Interviewer: The target is a GCN5-related N-acetyltransferase: MNGFNERHTGAVYRETISSFVKDEDDKTVDGILGEIKWGWLYIEGLWIADDVRGSGLGAKLLQQLEAYALSKGVSNVRLETTSFQALDFYVKQGYTVFGQLPDMPPTFTSYFLKKQTGI

The starting nanobody, numbered sequentially along its chain, is: QVQLQESGGGLVQAGGSLRLSCAASGRTDSIDIMGWFRQAPGKEREFVAAVERSDGRTYNADSVKGRFTISRDNAKNTVSLQMNSLKPEDTAVYYCAALASTDNPLEYRLYWGQGTQVTVSS

Modelled complex:
């Protein structure tokens, strides 16, 4: 019950955010999804079509969500990934690994990353 | 919104050079990234090179690093691709692309030019 959380943590600001790249036919070709909750932006997913990968679009989408969250007073960002390619991408964007879990899922390692924006 | 016009394509012998140019018009102040993609017959379109408006940061596909150089003239809203040491594998239609912001702060638009043919003969 959201009312219980509000009474114990105060007024909880929660917002789902997405940002998209659309082509001229108004078709979504890339996207990012996140949620602001308890003063953090959580990156739920980043999707870049194969034929535009490597072009800087993913970085722009991530920067857009970071900037939007910052405009709402939210400067802490976190995410998790099991992909070495995604890990390298986020590290290049200024994220730091703060934890990892082996076999989550089995045969993969989950990496947990964070960044503080606005500094 | 944003219109893109490519120029500079043509036929060149392997080992040769070409310079592609793309002029943007319309709401050019909204453009964040300009760049080049290419599509060879029977293949998917692939990224070649791009440059950011704000800081001039460039991106290059591994297949063209050291041979292709992208540059941007912000005052003229033009991006150029200097292609050196051309190979038959570089034969493709080359498309200019621009990533532009919109009035919605959570939305970008990707605009494409009509394409220019580059043919590298052996």
């Amino acid at each position: 019950m959201n009312g219980f959380n509000e009474r114990h943590t105060g007024a909880v600001y929660r917002e789902t955010i997405s940002s998209f790249v659309k082509d001229e036919d108004d078709k979504t070709v890339d996207g990012i999804l996140g949620e602001i909750k308890w003063g953090w932006l959580y990156i739920e997913g980043l999707w870049i079509a194969d034929d535009v990968r490597g072009s800087g679009l993913g970085a722009k989408l991530l920067q857009q969500l970071e900037a939007y969250a910052l405009s709402k007073g939210v400067s802490n960002v976190r995410l998790e990934t099991t992909s070495f390619q995604a890990l390298d991408f986020y590290v290049k964007q200024g994220y730091t690994v703060f934890g990892q879990l082996p076999d989550m899922p089995p045969t993969f390692t989950s990496y947990f990353l964070k960044k503080q924006t606005g500094i | 919104q944003v219109q893109l016009q490519e120029s500079g394509g043509g036929l060149v012998q392997a080992g040769g050079s070409l310079r592609l140019s793309c002029a943007a018009s319309g709401r050019t102040d909204s453009i964040d990234i300009m760049g080049w993609f290419r599509q060879a017959p029977g293949k998917e379109r692939e990224f070649v090179a791009a440059v950011e408006r704000s800081d001039g940061r460039t991106y290059n596909a591994d297949s063209v690093k050291g041979r292709f150089t992208i540059s941007r003239d912000n005052a003229k809203n033009t991006v150029s691709l200097q292609m050196n040491s051309l190979k038959p594998e570089d034969t493709a239609v080359y498309y200019c692309a621009a990533l532009a912001s919109t009035d919605n702060p959570l939305e970008y638009r990707l605009y494409w030019g009509q394409g220019t043919q580059v043919t590298v003969s052996s």

Designer: All structures and binding outcomes here are computed predictions, and none has been checked by experiment.

Interviewer: What does the first round, Y59P in CDR2, do?

Designer: It ranks about the same, so the parent sequence stays. The binder's tyrosine rests against the target's loop residues S55 and G56, whereas proline only grazes G54. Losing that ring contact seems tolerable here.

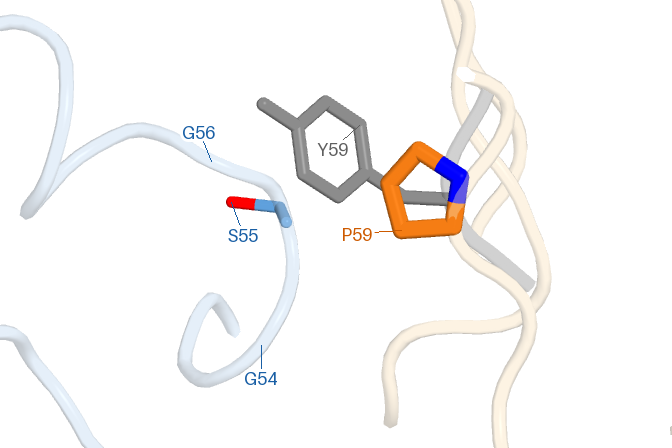
Y59P is shown near target G54, S55 and G56, with the old side chain gray, the new one orange and target residues blue. In every panel, a dashed line is a polar contact in that particular model; the discussion ignores those that don't recur across predictions.

Interviewer: And E52D, also in CDR2?

Designer: That gives a better predicted binder and becomes the parent sequence. Both acids form a salt bridge with the target's helix residue K60, but with aspartate, the binder's S54 also hydrogen-bonds to that lysine. The shorter side chain may hold K60 where both can reach it.

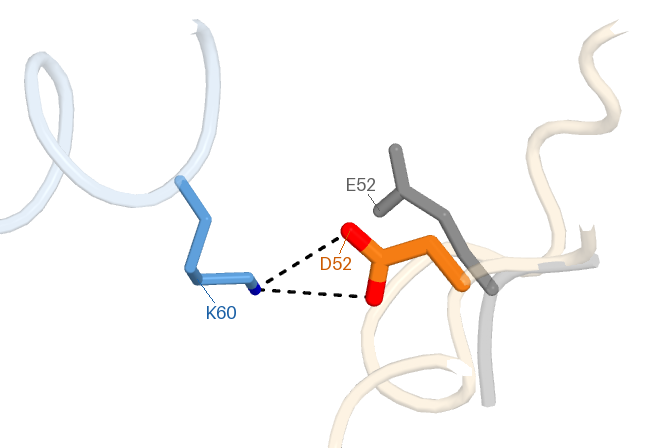
E52D is shown with target K60.

Interviewer: What happens with Y111N in CDR3?

Designer: The ranking is essentially unchanged, and the mutation is set aside. Tyrosine lies against the target's E24, while asparagine finds no lasting partner, suggesting that this contact contributes little.

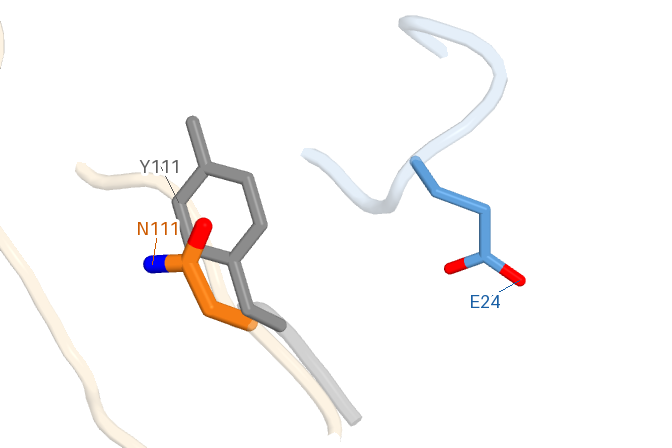
Y111N is shown with target E24.

Interviewer: How does D52Y fare?

Designer: It ranks far worse, so aspartate stays. The complex cannot be modeled reliably, leaving the new contacts unknown. Tyrosine removes the charge that pairs with the target's K60 and adds bulk, and either could be responsible.

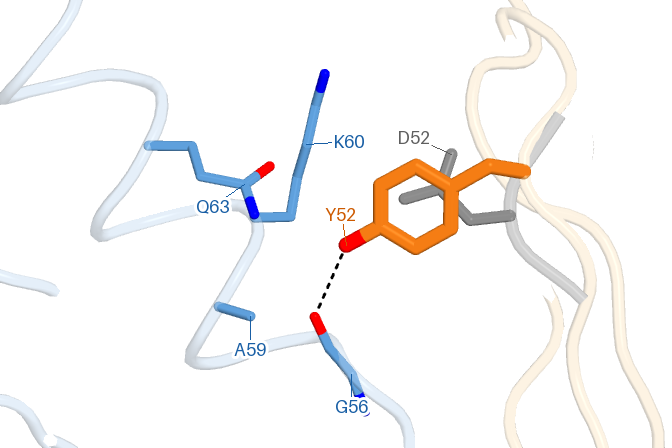
D52Y is shown with target G56, A59, K60 and Q63.

Interviewer: What about I33F in CDR1?

Designer: It is a poorer predicted binder and is dropped. Phenylalanine touches the target's G56 and K60, as isoleucine does, and the binder's L106 gains contact with target Y68. However, the hydrogen bond from binder S54 to K60 disappears, so the larger ring may disturb the arrangement around that lysine.

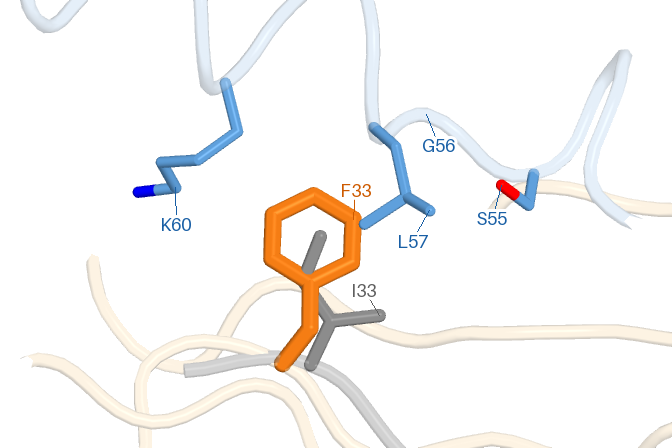
I33F is shown with target S55, G56, L57 and K60.

Interviewer: Next is R57N in CDR2.

Designer: It ranks level with the parent sequence, which we keep. Arginine only brushes the target's Q93, and asparagine makes no consistent contact, so there is little to lose.

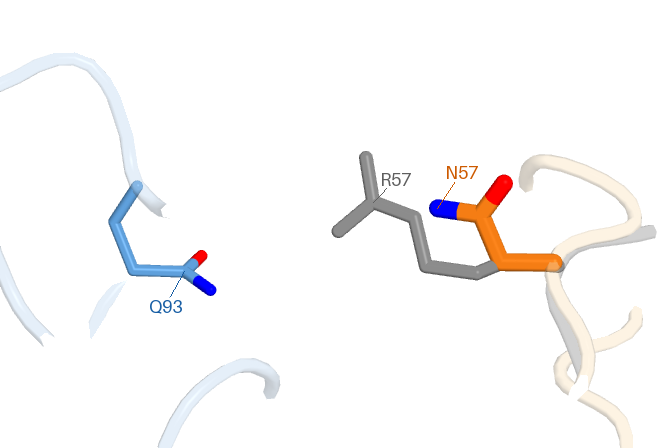
R57N is shown with target Q93.

Interviewer: Back at position 59, how does Y59N do?

Designer: This one ranks worse, and tyrosine remains. Asparagine trades the ring's contacts with target S55 and G56 for a hydrogen bond to the backbone of target G54. Proline also gave up those contacts, without a penalty, so the cost may lie elsewhere: the bond between binder S54 and target K60 is lost again.

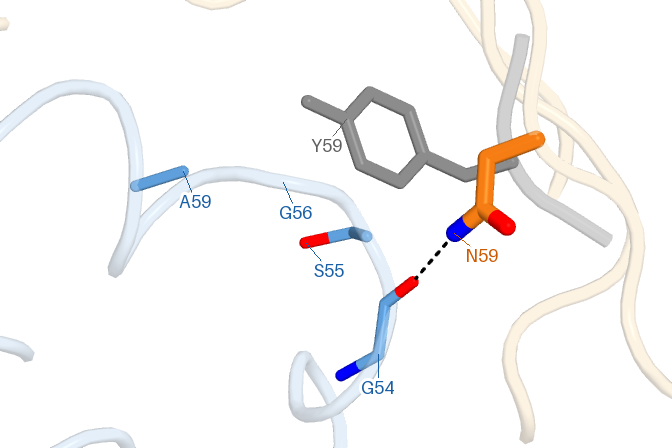
Y59N is shown with target G54, S55, G56 and A59.

Interviewer: And L106I in CDR3?

Designer: The ranking holds steady, so leucine stays. Both residues make backbone hydrogen bonds with S19 and F20 on the target's strand. Isoleucine shifts the side-chain contact from S19 to S18 and F20, and binder E107 loses touch with target K22. The preserved backbone bonds may matter more than these details.

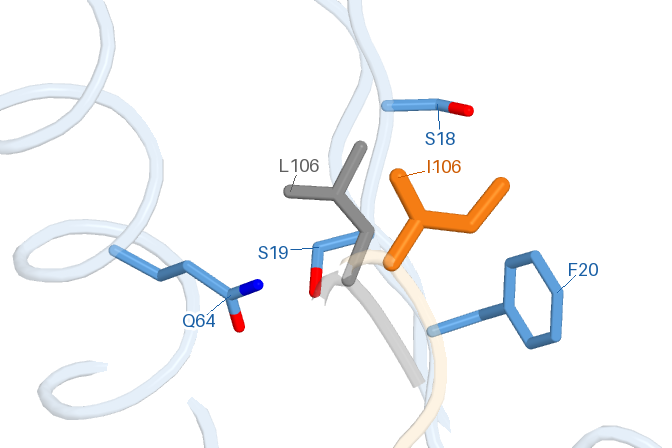
L106I is shown with target S18, S19, F20 and Q64.

Interviewer: What comes of Y108L, in the same loop?

Designer: It ranks better and is carried into the parent sequence. Leucine keeps the backbone pairing with target F20 and K22 and still nestles against V21, K60 and L61, between strand and helix. Tyrosine's hydrogen bond to target Q64 gives way to a packing contact. Meanwhile, the backbone of binder E107 bonds to Q64 as that residue leaves K22, and binder L106 reaches target Y68. A smaller hydrophobic side chain may let the loop settle more comfortably against the helix.

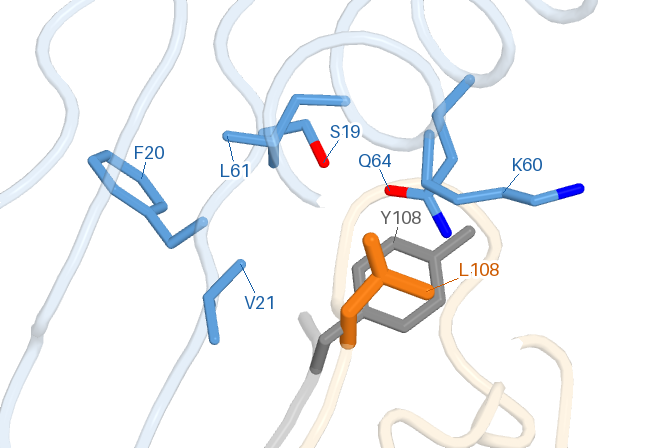
Y108L is shown with target S19, F20, V21, K60, L61 and Q64.

Interviewer: How about R57T?

Designer: The result is a better predicted binder, and it becomes the parent sequence. Arginine now just skims the target's K92, while threonine has no persistent contact. Asparagine also removed the positive charge, with no gain in an earlier parent sequence, so the contacts leave this improvement unexplained.

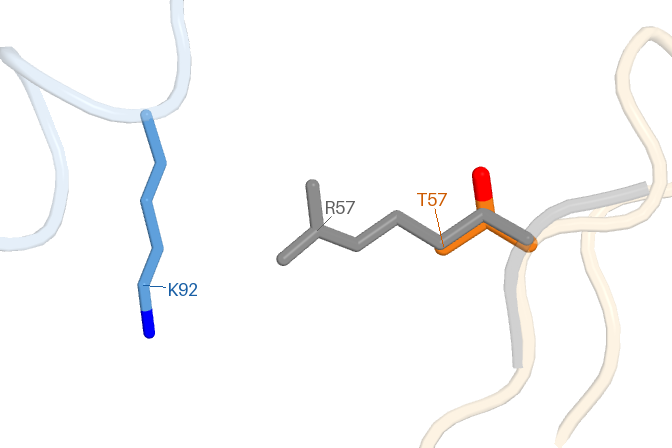
R57T is shown with target K92.

Interviewer: What does R109K do in CDR3?

Designer: It makes no real difference to the ranking and is not kept. Arginine leans on the target's K22 and forms a salt bridge with D26. Lysine retains the charge but makes only glancing contact with K22, D23 and E24, so that particular bridge appears dispensable.

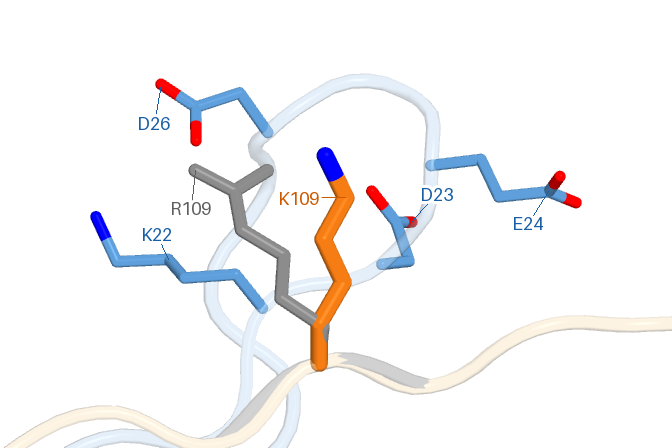
R109K is shown with target K22, D23, E24 and D26.

Interviewer: And R53V in CDR2?

Designer: It ranks about even, leaving the parent sequence as it is. Neither arginine nor valine engages the target consistently, which fits the lack of an effect.

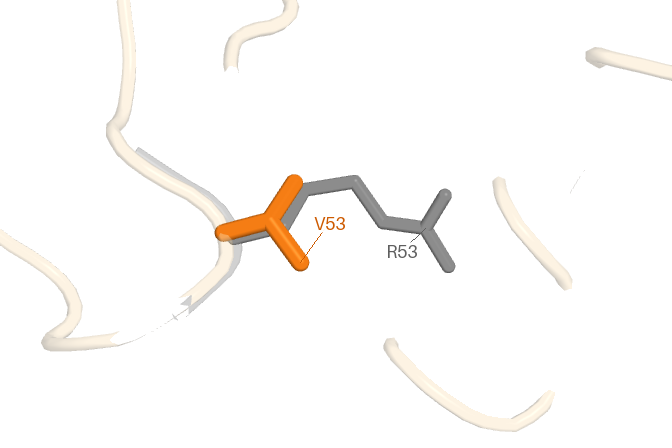
R53V is shown, with no target residue close enough to be drawn.

Interviewer: Where does L106W land?

Designer: It ranks worse, so leucine is retained. Tryptophan keeps the contacts with target S19 and Y68 and adds a backbone bond with F20. But binder L108 loses contact with target K60 and L61, and binder E107 exchanges its bond to Q64 for contact with K22. The bulky ring plausibly pushes the loop away from the helix.

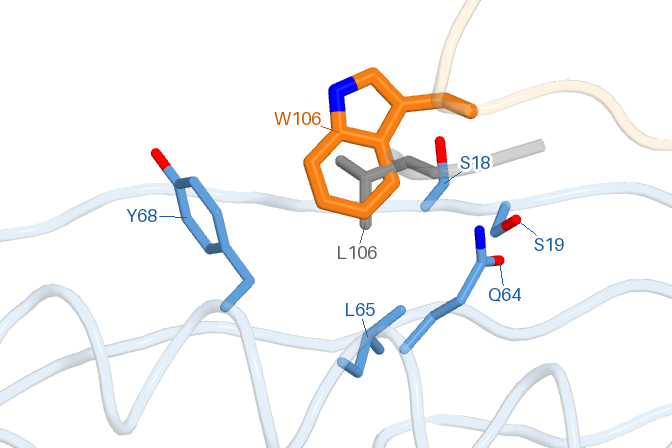
L106W is shown with target S18, S19, Q64, L65 and Y68.

Interviewer: What about Y111R?

Designer: That is a poorer predicted binder, and tyrosine stays. Arginine lies against the target's E24, as tyrosine does, without forming a salt bridge. The binder's W112 gains a backbone hydrogen bond to E24, and its E107 is no longer near the like-charged target D26. Both changes look favorable, so the contacts do not account for the decline.

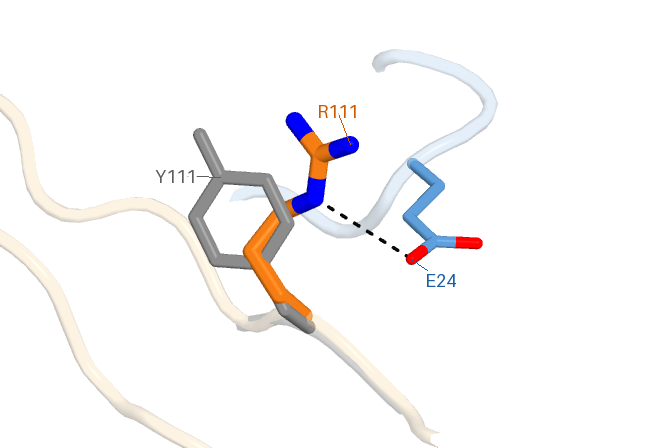
Y111R is shown with target E24.

Interviewer: How does L108V turn out?

Designer: It ranks far worse and is discarded. No dependable bound arrangement emerges to compare with leucine's. Valine is shorter and branches next to the backbone, so it may fail to fill the space by target V21, K60 and L61 that both leucine and tyrosine reach.

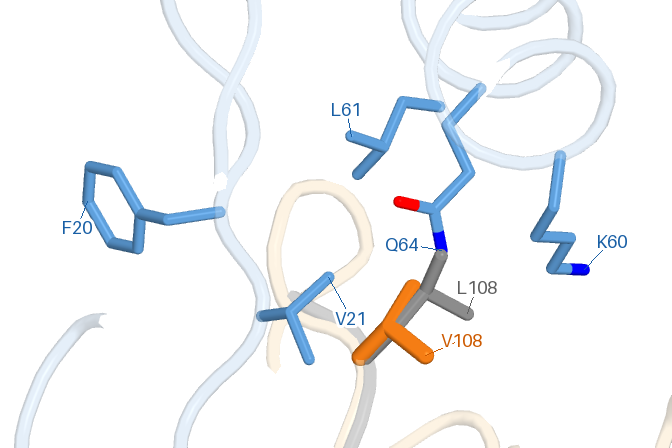
L108V is shown with target F20, V21, K60, L61 and Q64.

Interviewer: And E107N, next door in CDR3?

Designer: It is a far poorer predicted binder, so glutamate remains. Asparagine removes a negative charge near the target's D26, but it also loses the backbone bond to Q64 and only grazes S19 and F20. Binder L108 again loses target K60 and L61. Glutamate may help position the loop, despite the apparent repulsion.

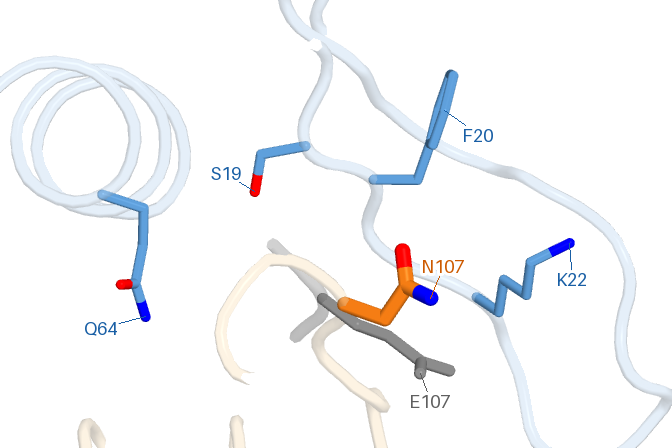
E107N is shown with target S19, F20, K22 and Q64.

Interviewer: Which design comes out best overall?

Designer: The one carrying E52D, Y108L and R57T. It ranks far better than the start, although confidence in its predicted interface is only moderate.

Its sequence is: QVQLQESGGGLVQAGGSLRLSCAASGRTDSIDIMGWFRQAPGKEREFVAAVDRSDGTTYNADSVKGRFTISRDNAKNTVSLQMNSLKPEDTAVYYCAALASTDNPLELRLYWGQGTQVTVSS

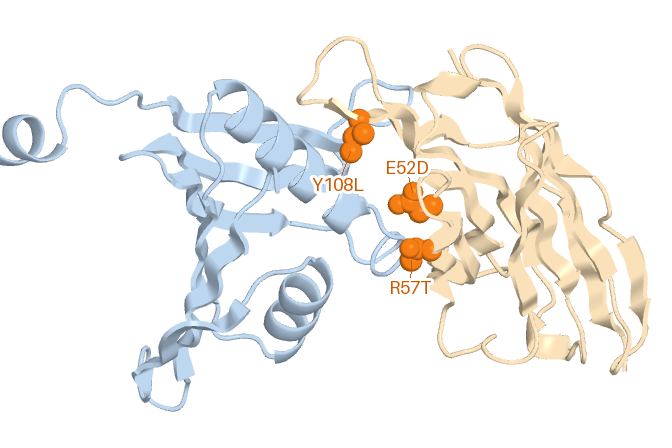
The final complex is shown with the target pale blue, the binder pale orange and the side chains that differ from the start as orange spheres.

Interviewer: What does this target want from a binder?

Designer: The predictions favor a CDR3 that bonds through its backbone to the target's strand at S19, F20 and K22 while staying against the neighboring helix. That means leucine at binder position 108, glutamate at 107 and a medium-sized hydrophobic residue, leucine or isoleucine, at 106. Around the target's K60, they favor a short acid at binder position 52 and isoleucine at 33.

Threonine is preferred at binder position 57, for unclear reasons, while 53 and 109 tolerate the substitutions tried. The binder's L99 and framework residues F37, R45 and F47 also contact the target, but their preferences are untested.

In the binder, the predictions argue against large aromatics at 33, 52 and 106, valine at 108, asparagine at 59 or 107, and arginine at 111. They also suggest that a new contact is a poor trade when it comes with a weaker hold on the target's K60 and L61.